# Designing a minibinder against an Arthrobacter response regulator

The target is a response regulator with a CheY-like receiver domain and a winged-helix DNA-binding domain, from Arthrobacter nitrophenolicus.

Target sequence, possibly a single domain: MSAEKTAVVIEDDQDIAGLIKGVLGLCGIEAHTTASGEVGVISARQQVPDIVVLDHGLPGLNGLDVLRRIRSFSNMPVLMLTGYPHLADEFMAAGANAVMTKPFRPRSLMEHAQDMLAPHEGGA

Starting binder: MDFRELIERYDVEDYEDMEALIDEIEEELRRHGLRELLRILEHIAKAFRRARTRERKRELIDQAIEILEIMEEKAEEELRRQ

Backbone model:
């Protein structure tokens, strides 16, 4: 009944996707998972989640491509996951709100999610 | 219980100790009725069994250890609300 926070998780490894979904659940965030970058873009557009968790290493449409497509229609929070830490600056430049390296710590995911859900204080 | 002392009993560079530690974490989560955390650990355990390198297996052990730490933090939070 109450307003509930939601996420779209775009990750092709089902065990990693399940881990992410479970950890977000500990934060009170209901996650929808998909293994497809293209489905993920559609889900982000239609569901308007509070957070997108986006793996770069997707087959086909990779995470950077997905991020660019999401940025064509939204500034919604996007947390990038990457196995290549040296790409973090590129993801941030493309519009990611944060980058987390794989393997990630469950606690780190919780902290990023909580930070992304925090109200943004607008200063002039 | 001090879960750090429990974890220190295991050599995380030893394959059999890695598996035993996962089993013990599962038992601790089950004993405390922490079904959401147990479900998370089950995903870690599946990935551990599929992993082909020691480095990847070690990374998964570190994640499992953090599940115990989260359990401890949630238990402490529950006590403070009483």
């Amino acid at each position: 009944m109450s307003a509930e926070k939601t996420a779209v998780v775009i990750e092709d490894d089902q065990d990693i996707a399940g881990l992410i979904k479970g950890v977000l659940g500990l934060c009170g965030i209901e996650a929808h998972t998909t293994a497809s970058g293209e489905v993920g873009v559609i889900s982000a557009r239609q569901q308007v989640p509070d957070i997108v968790v986006l793996d770069h290493g997707l087959p086909g449409l990779n995470g950077l491509d997905v991020l660019r497509r999401i940025r064509s229609f939204s500034n919604m929070p996007v947390l990038m996951l990457t196995g290549y830490p040296h790409l973090a600056d590129e993801f941030m430049a493309a519009g990611a709100n944060a980058v987390m390296t794989k393997p990630f710590r469950p606690r780190s995911l919780m902290e990023h999610a909580q930070d992304m859900l925090a109200p943004h204080e607008g200063g002039a | 219980m001090d879960f750090r002392e429990l974890i220190e009993r295991y050599d995380v560079e030893d394959y059999e100790d890695m598996e035993a530690l996962i089993d013990e974490i599962e038992e601790e989560l089950r004993r405390h009725g922490l079904r959401e955390l147990l479900r998370i650990l089950e995903h870690i355990a599946k990935a551990f069994r599929r992993a082909r390198t020691r480095e990847r297996k070690r990374e998964l052990i570190d994640q499992a250890i953090e599940i115990l730490e989260i359990m401890e933090e949630k238990a402490e939070e529950e006590l403070r609300r009483q």

Every structure and outcome here comes from computation rather than measurement.

## The binder's helices

What do I44L in helix 3 and E66T in helix 4 do to the starting binder? Computed binding goes down. One substitution reshapes a hydrophobic side chain, while the other trades an acid for a short residue less suited to helices. Neither design can be placed reliably on the target, so contacts cannot explain the loss.

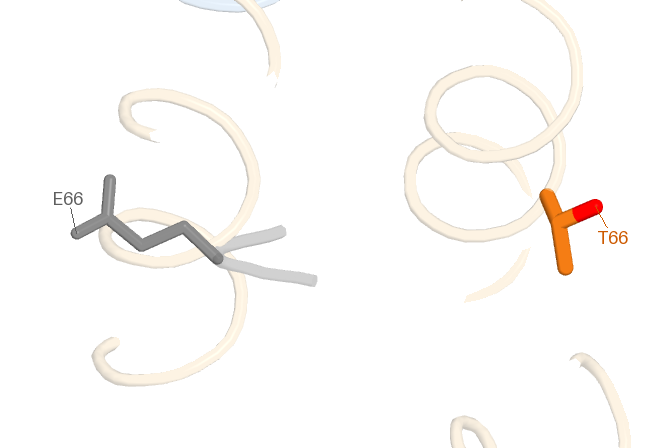
E66T, with the old binder laid onto the new pose and the old side chain gray, the new one orange and no target residue (blue in close-ups) near enough to draw. Here and below, any dashes link polar atoms that lie close in one sampled model; the text goes by what most predictions agree on, which may be fewer bonds.

How about L37P in helix 3 with I67Q in helix 4? This mutant is also a poorer predicted binder than the start, and its position is just as uncertain. Proline tends to break helices and glutamine makes a hydrophobic site polar, so either could be responsible.

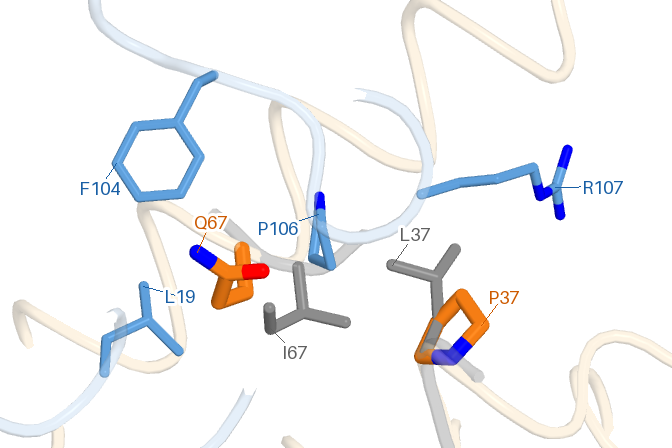
I67Q and L37P near target Leu19, Phe104, Pro106 and Arg107, with the old binder laid onto the new pose.

What happens when I40V, A47H and R50N in helix 3 join E66Q in helix 4? The calculation disfavors the set, and the starting design stays. Side-chain sizes change and two charges disappear, but without a dependable pose there are no contacts to interpret.

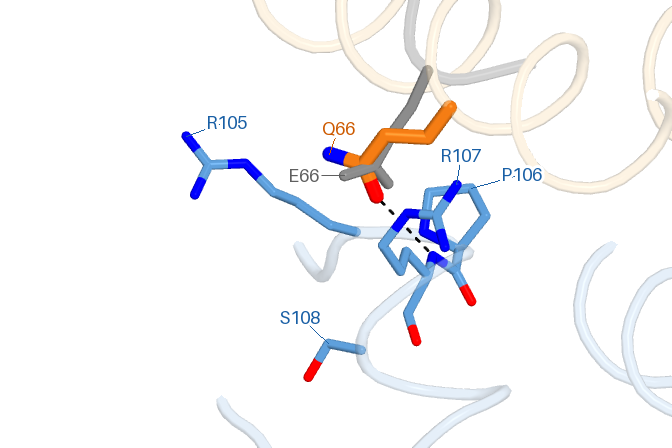
E66Q beside target Arg105, Pro106, Arg107 and Ser108.

Does E78V, near the end of helix 4, make a difference? It brings a predicted loss against the start. Valine is a poorer helix former than glutamate, which may matter, though the binding geometry remains unresolved.

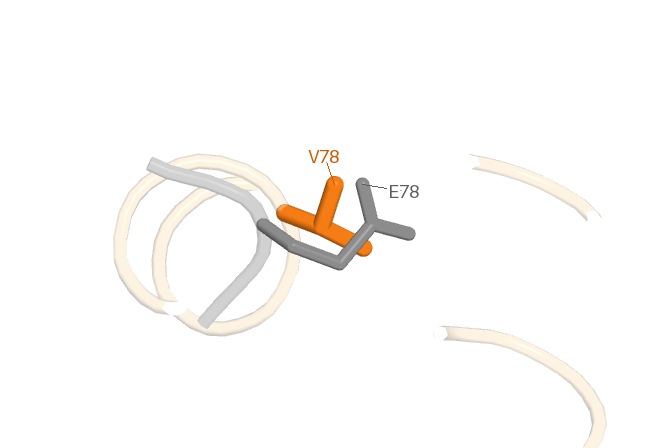
E78V, with no target residue close enough to draw.

And I22L, in helix 2? Computed binding goes up, making this the best design so far. The binder now takes a defined position, yet its Leu22 makes no consistent contact with the target. The effect is presumably indirect, perhaps through the way the binder's helices fit together.

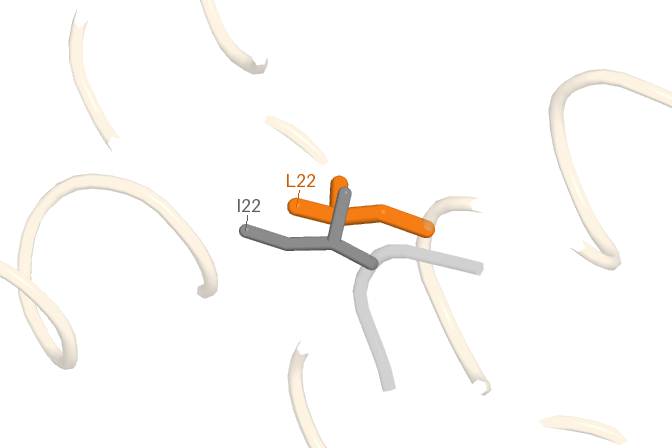
I22L, with no target residue within drawing range.

## Where helices 3 and 4 meet the target

What comes of adding I40V, H43L and R50N in helix 3, plus Q63M in helix 4? The result is a predicted gain, and all four are carried forward. Binder Val40 keeps isoleucine's contacts with target Gly22 and Leu26 and adds Val23. Where binder His43 rested on target Gly18, Leu43 only grazes Gly18, Leu19 and Gly22. Binder Asn50 lies against target Asp15, replacing arginine's salt bridge with a hydrogen bond.

Binder Met63 gives up glutamine's hydrogen bond to the backbone of target Phe104, instead nestling against that residue while staying on Pro106. A flexible, nonpolar side chain plausibly suits these rings, although no substitution can be credited alone. Meanwhile, binder Ile70 loosens its contact with target Met110.

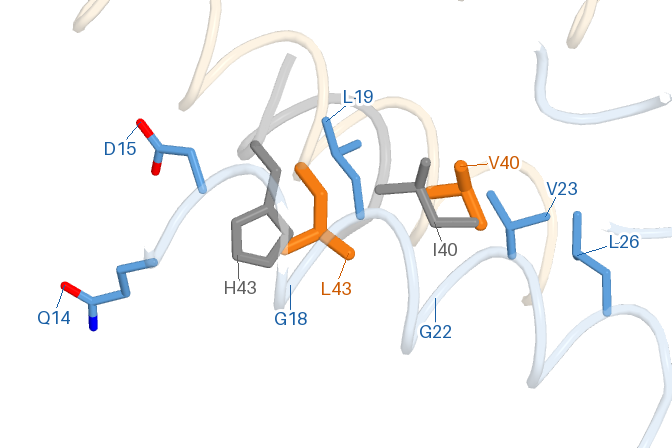
I40V and H43L among target Asp15, Gly18, Leu19, Gly22, Val23 and Leu26.

How does the design respond to D2G in a loop and Y15Q in helix 2, together with V40T and M63K? Computed binding falls sharply, and the mutant has no reliable placement. Binder Asp2 and Tyr15 had no lasting target contacts, but Val40 covered target Gly22, Val23 and Leu26, and binder Met63 met target Phe104 and Pro106. Putting a hydroxyl and a charge on these nonpolar patches is the likeliest cause.

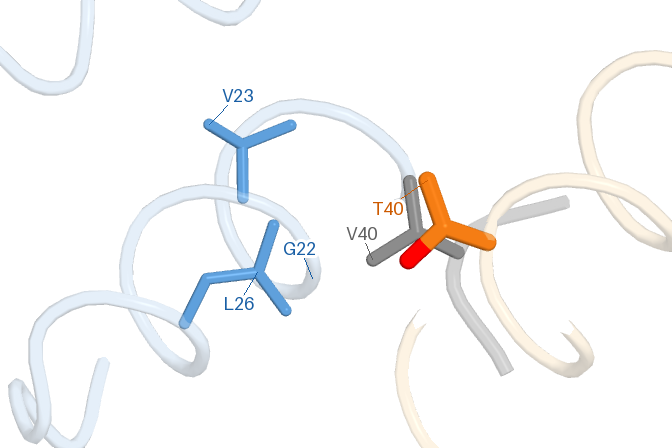
V40T near target Gly22, Val23 and Leu26, with the mutant laid onto the earlier design's pose.

What about exchanging isomers in helix 4, with L60I and I70L? This is a far better predicted binder, and it becomes the best design so far. Binder Ile70 only skimmed target Arg107 and Met110, whereas Leu70 sits firmly against both and against Pro106. Binder position 60 stays peripheral, now brushing target Ile16 as well as Leu19.

Helix 3 adjusts too. Binder Leu43 settles onto target Gly18 and Lys21, and binder Ala47 onto target Leu19, while binder Leu37, Val40 and Ile44 lose contact with target Leu26, Val23 and Leu19, respectively. Leucine branches farther from the backbone than isoleucine, which may improve the fit at position 70, but the two substitutions are not tested separately.

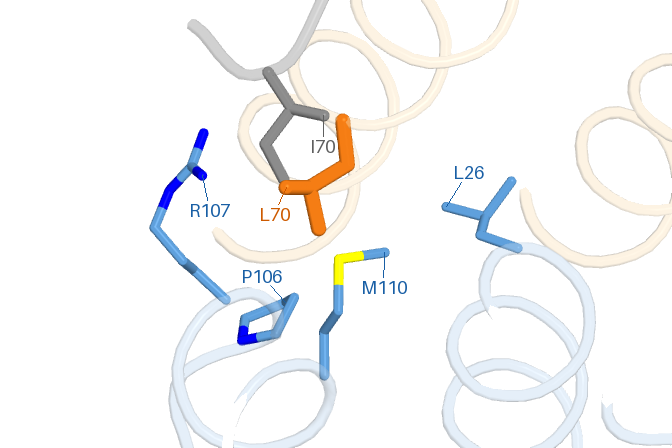
I70L with target Leu26, Pro106, Arg107 and Met110.

What follows from trimming helix 4 with I65V and E73A? The calculation favors the pair, and both are kept. Binder position 65 has no steady partner on the target before or after. Binder Ala73 loses glutamate's salt bridge to target Arg107, but binder Glu66 gains one, so removing one acid may let the arginine pair with a better placed one.

Elsewhere, binder Glu59 meets target Pro103. Less helpfully, binder Arg4 approaches the like-charged target Arg107, and binder Arg56 loses its salt bridge to target Asp15. These mixed changes only partly explain the gain.

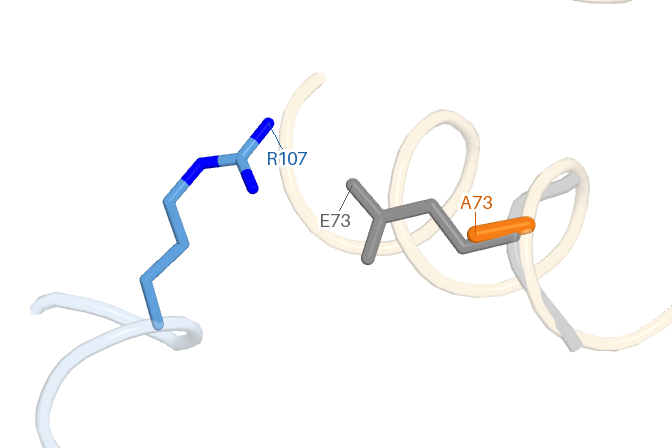
E73A beside target Arg107.

## Around target Asp15 and Leu19

How do the helix 3 neighbors K46H and A47K fare? They produce a large predicted loss, with no trustworthy pose. Binder Lys46 made only glancing contact with target Asp15, but binder Ala47 fitted closely against target Asp15 and Leu19. Although lysine could in principle pair with the aspartate, there is probably too little room for it at position 47.

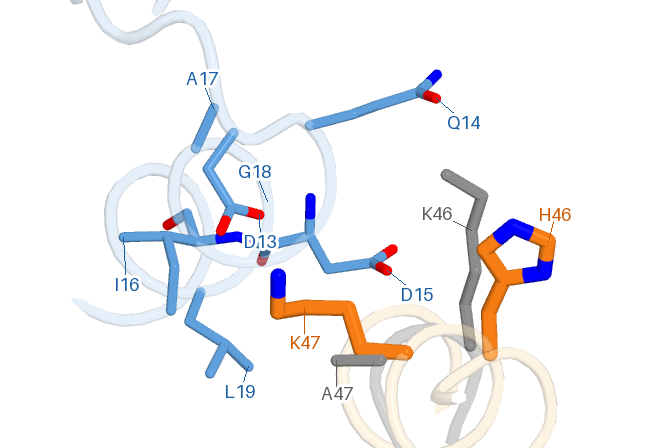
A47K and K46H near target Asp13 through Leu19, with the mutant laid onto the earlier design's pose.

What if A47E comes with E59W, M63E and E66L in helix 4? Computed binding drops steeply again, and the pose becomes uncertain. Binder Ala47 sat beside target Asp15, where glutamate would likely add crowding and repulsion. Binder Met63 covered target Leu19, Phe104 and Pro106, a poor setting for a charge.

Leucine cannot reproduce binder Glu66's salt bridges to target Arg105 and Arg107, and tryptophan adds bulk where binder Glu59 met target Pro103. Any of these could contribute.

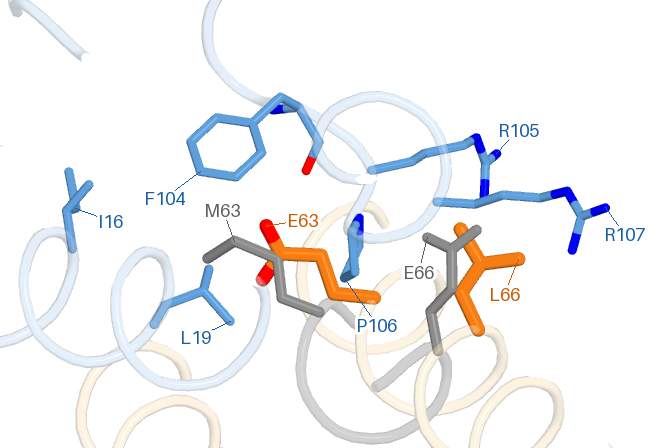
M63E and E66L with target Ile16, Leu19, Phe104, Arg105, Pro106 and Arg107.

Where do L43D and N50K take the design? The pair is strongly disfavored by the calculation. Binder Leu43 lay against target Gly18 and Lys21, whereas the aspartate hardly reaches them or Gly22 and forms no salt bridge with the lysine. Binder Lys50 hydrogen-bonds to target Gln14, abandoning asparagine's hold on Asp15.

Binder Arg56 regains target Asp15 and binder Ile60 closes on target Leu19, but binder Glu59 and Glu69 lose their links to target Pro103 and Arg107, respectively. Placing opposite charges near each other seems a poor substitute for a close fit.

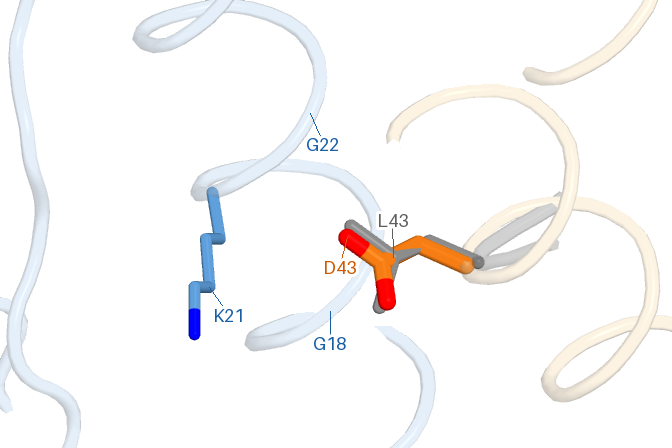
L43D with target Gly18, Lys21 and Gly22.

## Around target Val23 and Leu26

What is the effect of swapping neighbors in helix 4, with L70M and M71L? The mutant is a poorer predicted binder than the best design so far. Binder Met70 retains leucine's contacts with target Pro106, Arg107 and Met110 and adds Leu26, which binder Lys74 also reaches. However, binder Leu71 only brushes target Leu26, where Met71 made solid contact. The original arrangement may simply fit better, even though the swap creates new contacts.

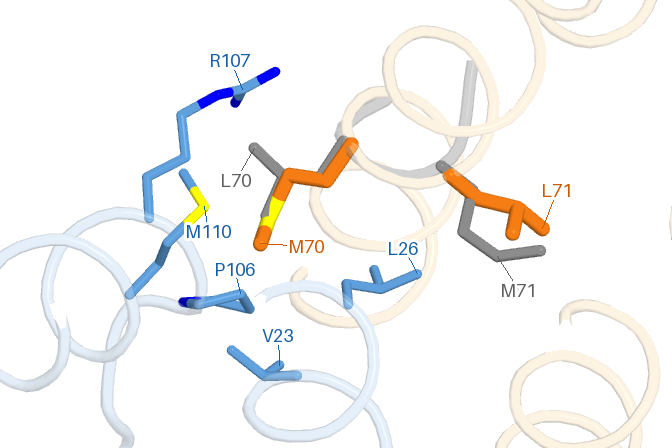
L70M and M71L with target Val23, Leu26, Pro106, Arg107 and Met110.

How does helix 3 take V40N and N50F? Computed binding plunges, leaving no dependable pose. Binder Val40 offered a nonpolar surface to target Gly22 and Leu26, while binder Asn50 hydrogen-bonded to target Asp15. The mutant reverses that pattern, with an amide at the greasy site and an aromatic ring at the acidic one. Either mismatch could explain the loss.

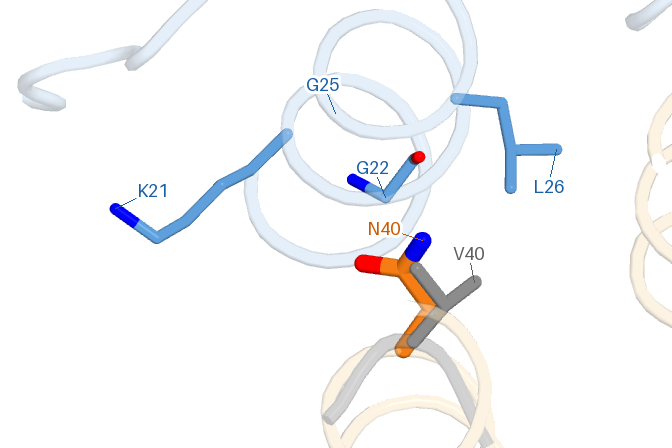
V40N near target Lys21, Gly22, Gly25 and Leu26, with the mutant laid onto the earlier design's pose.

What do R56Y and I67L do in helix 4? They cause a large predicted loss. Binder Tyr56 still leans on target Ile16, but a hydrogen bond replaces arginine's salt bridge to target Asp13. Binder Leu67 keeps isoleucine's contacts with target Val23 and Pro106, but trades Leu19 for Leu26. The missing charge pair, the shift away from Leu19, or both may be responsible.

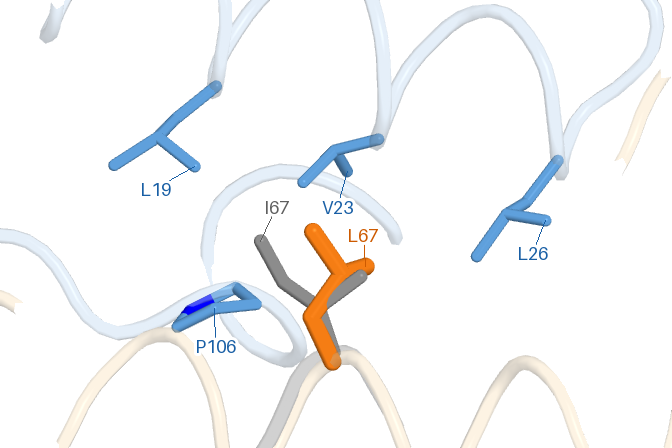
I67L with target Leu19, Val23, Leu26 and Pro106.

Does V40I, which restores the starting residue, change anything? Computed binding is about the same, and valine stays. Both side chains rest on target Gly22 and Leu26, and a new contact between binder Lys74 and target Leu26 brings no clear benefit. Binder position 40 appears to accept either hydrophobic residue.

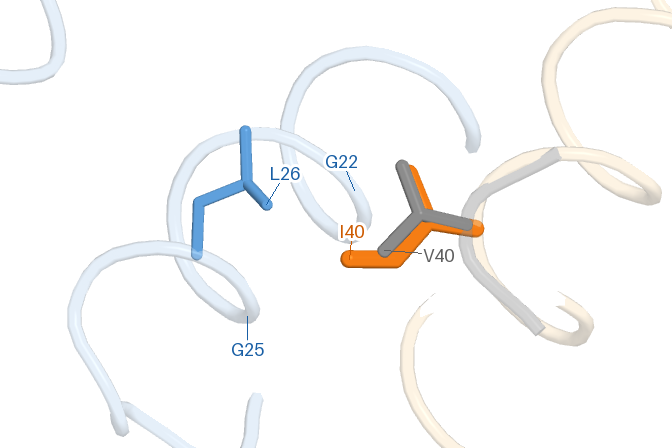
V40I with target Gly22, Gly25 and Leu26.

## The whole interface

The best design overall carries I22L, I40V, H43L, R50N, L60I, Q63M, I65V, I70L and E73A. It is a far better predicted binder than the start, with a confidently modelled interface.

Final binder: MDFRELIERYDVEDYEDMEALLDEIEEELRRHGLRELLRVLELIAKAFRNARTRERKREIIDMAVEILELMEAKAEEELRRQ

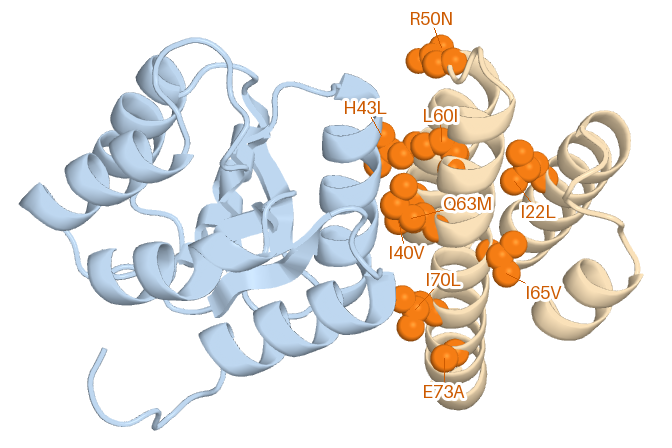
The final complex, with the target pale blue, the binder pale orange and side chains that differ from the start as orange spheres.

The predictions favor a hydrophobic center supplied by binder helices 3 and 4. On helix 4, Met63, Ile67, Leu70 and Met71 together cover target Leu19, Val23, Leu26, Phe104, Pro106 and Met110. On helix 3, they favor valine or isoleucine at 40 against target Gly22 and Leu26, leucine at 43 against target Gly18 and Lys21, and a small alanine at 47 against target Asp15 and Leu19.

Around that center, the favored design supplies polar partners: binder Asn50 for target Asp15, binder Arg56 for target Asp13, and binder Glu66 and Glu69 for target Arg107, with Glu66 also reaching target Arg105. Away from the interface, leucine is preferred to isoleucine at binder position 22.

Most substitutions come in groups, so the cautions are inferences. The predictions argue against polar or charged residues at binder positions 40, 43 and 63, large side chains at 47, lysine or phenylalanine at 50, and removing the charges at 56 and 66. Even among hydrophobic residues, they favor keeping the particular shapes of binder Ile67, Leu70 and Met71.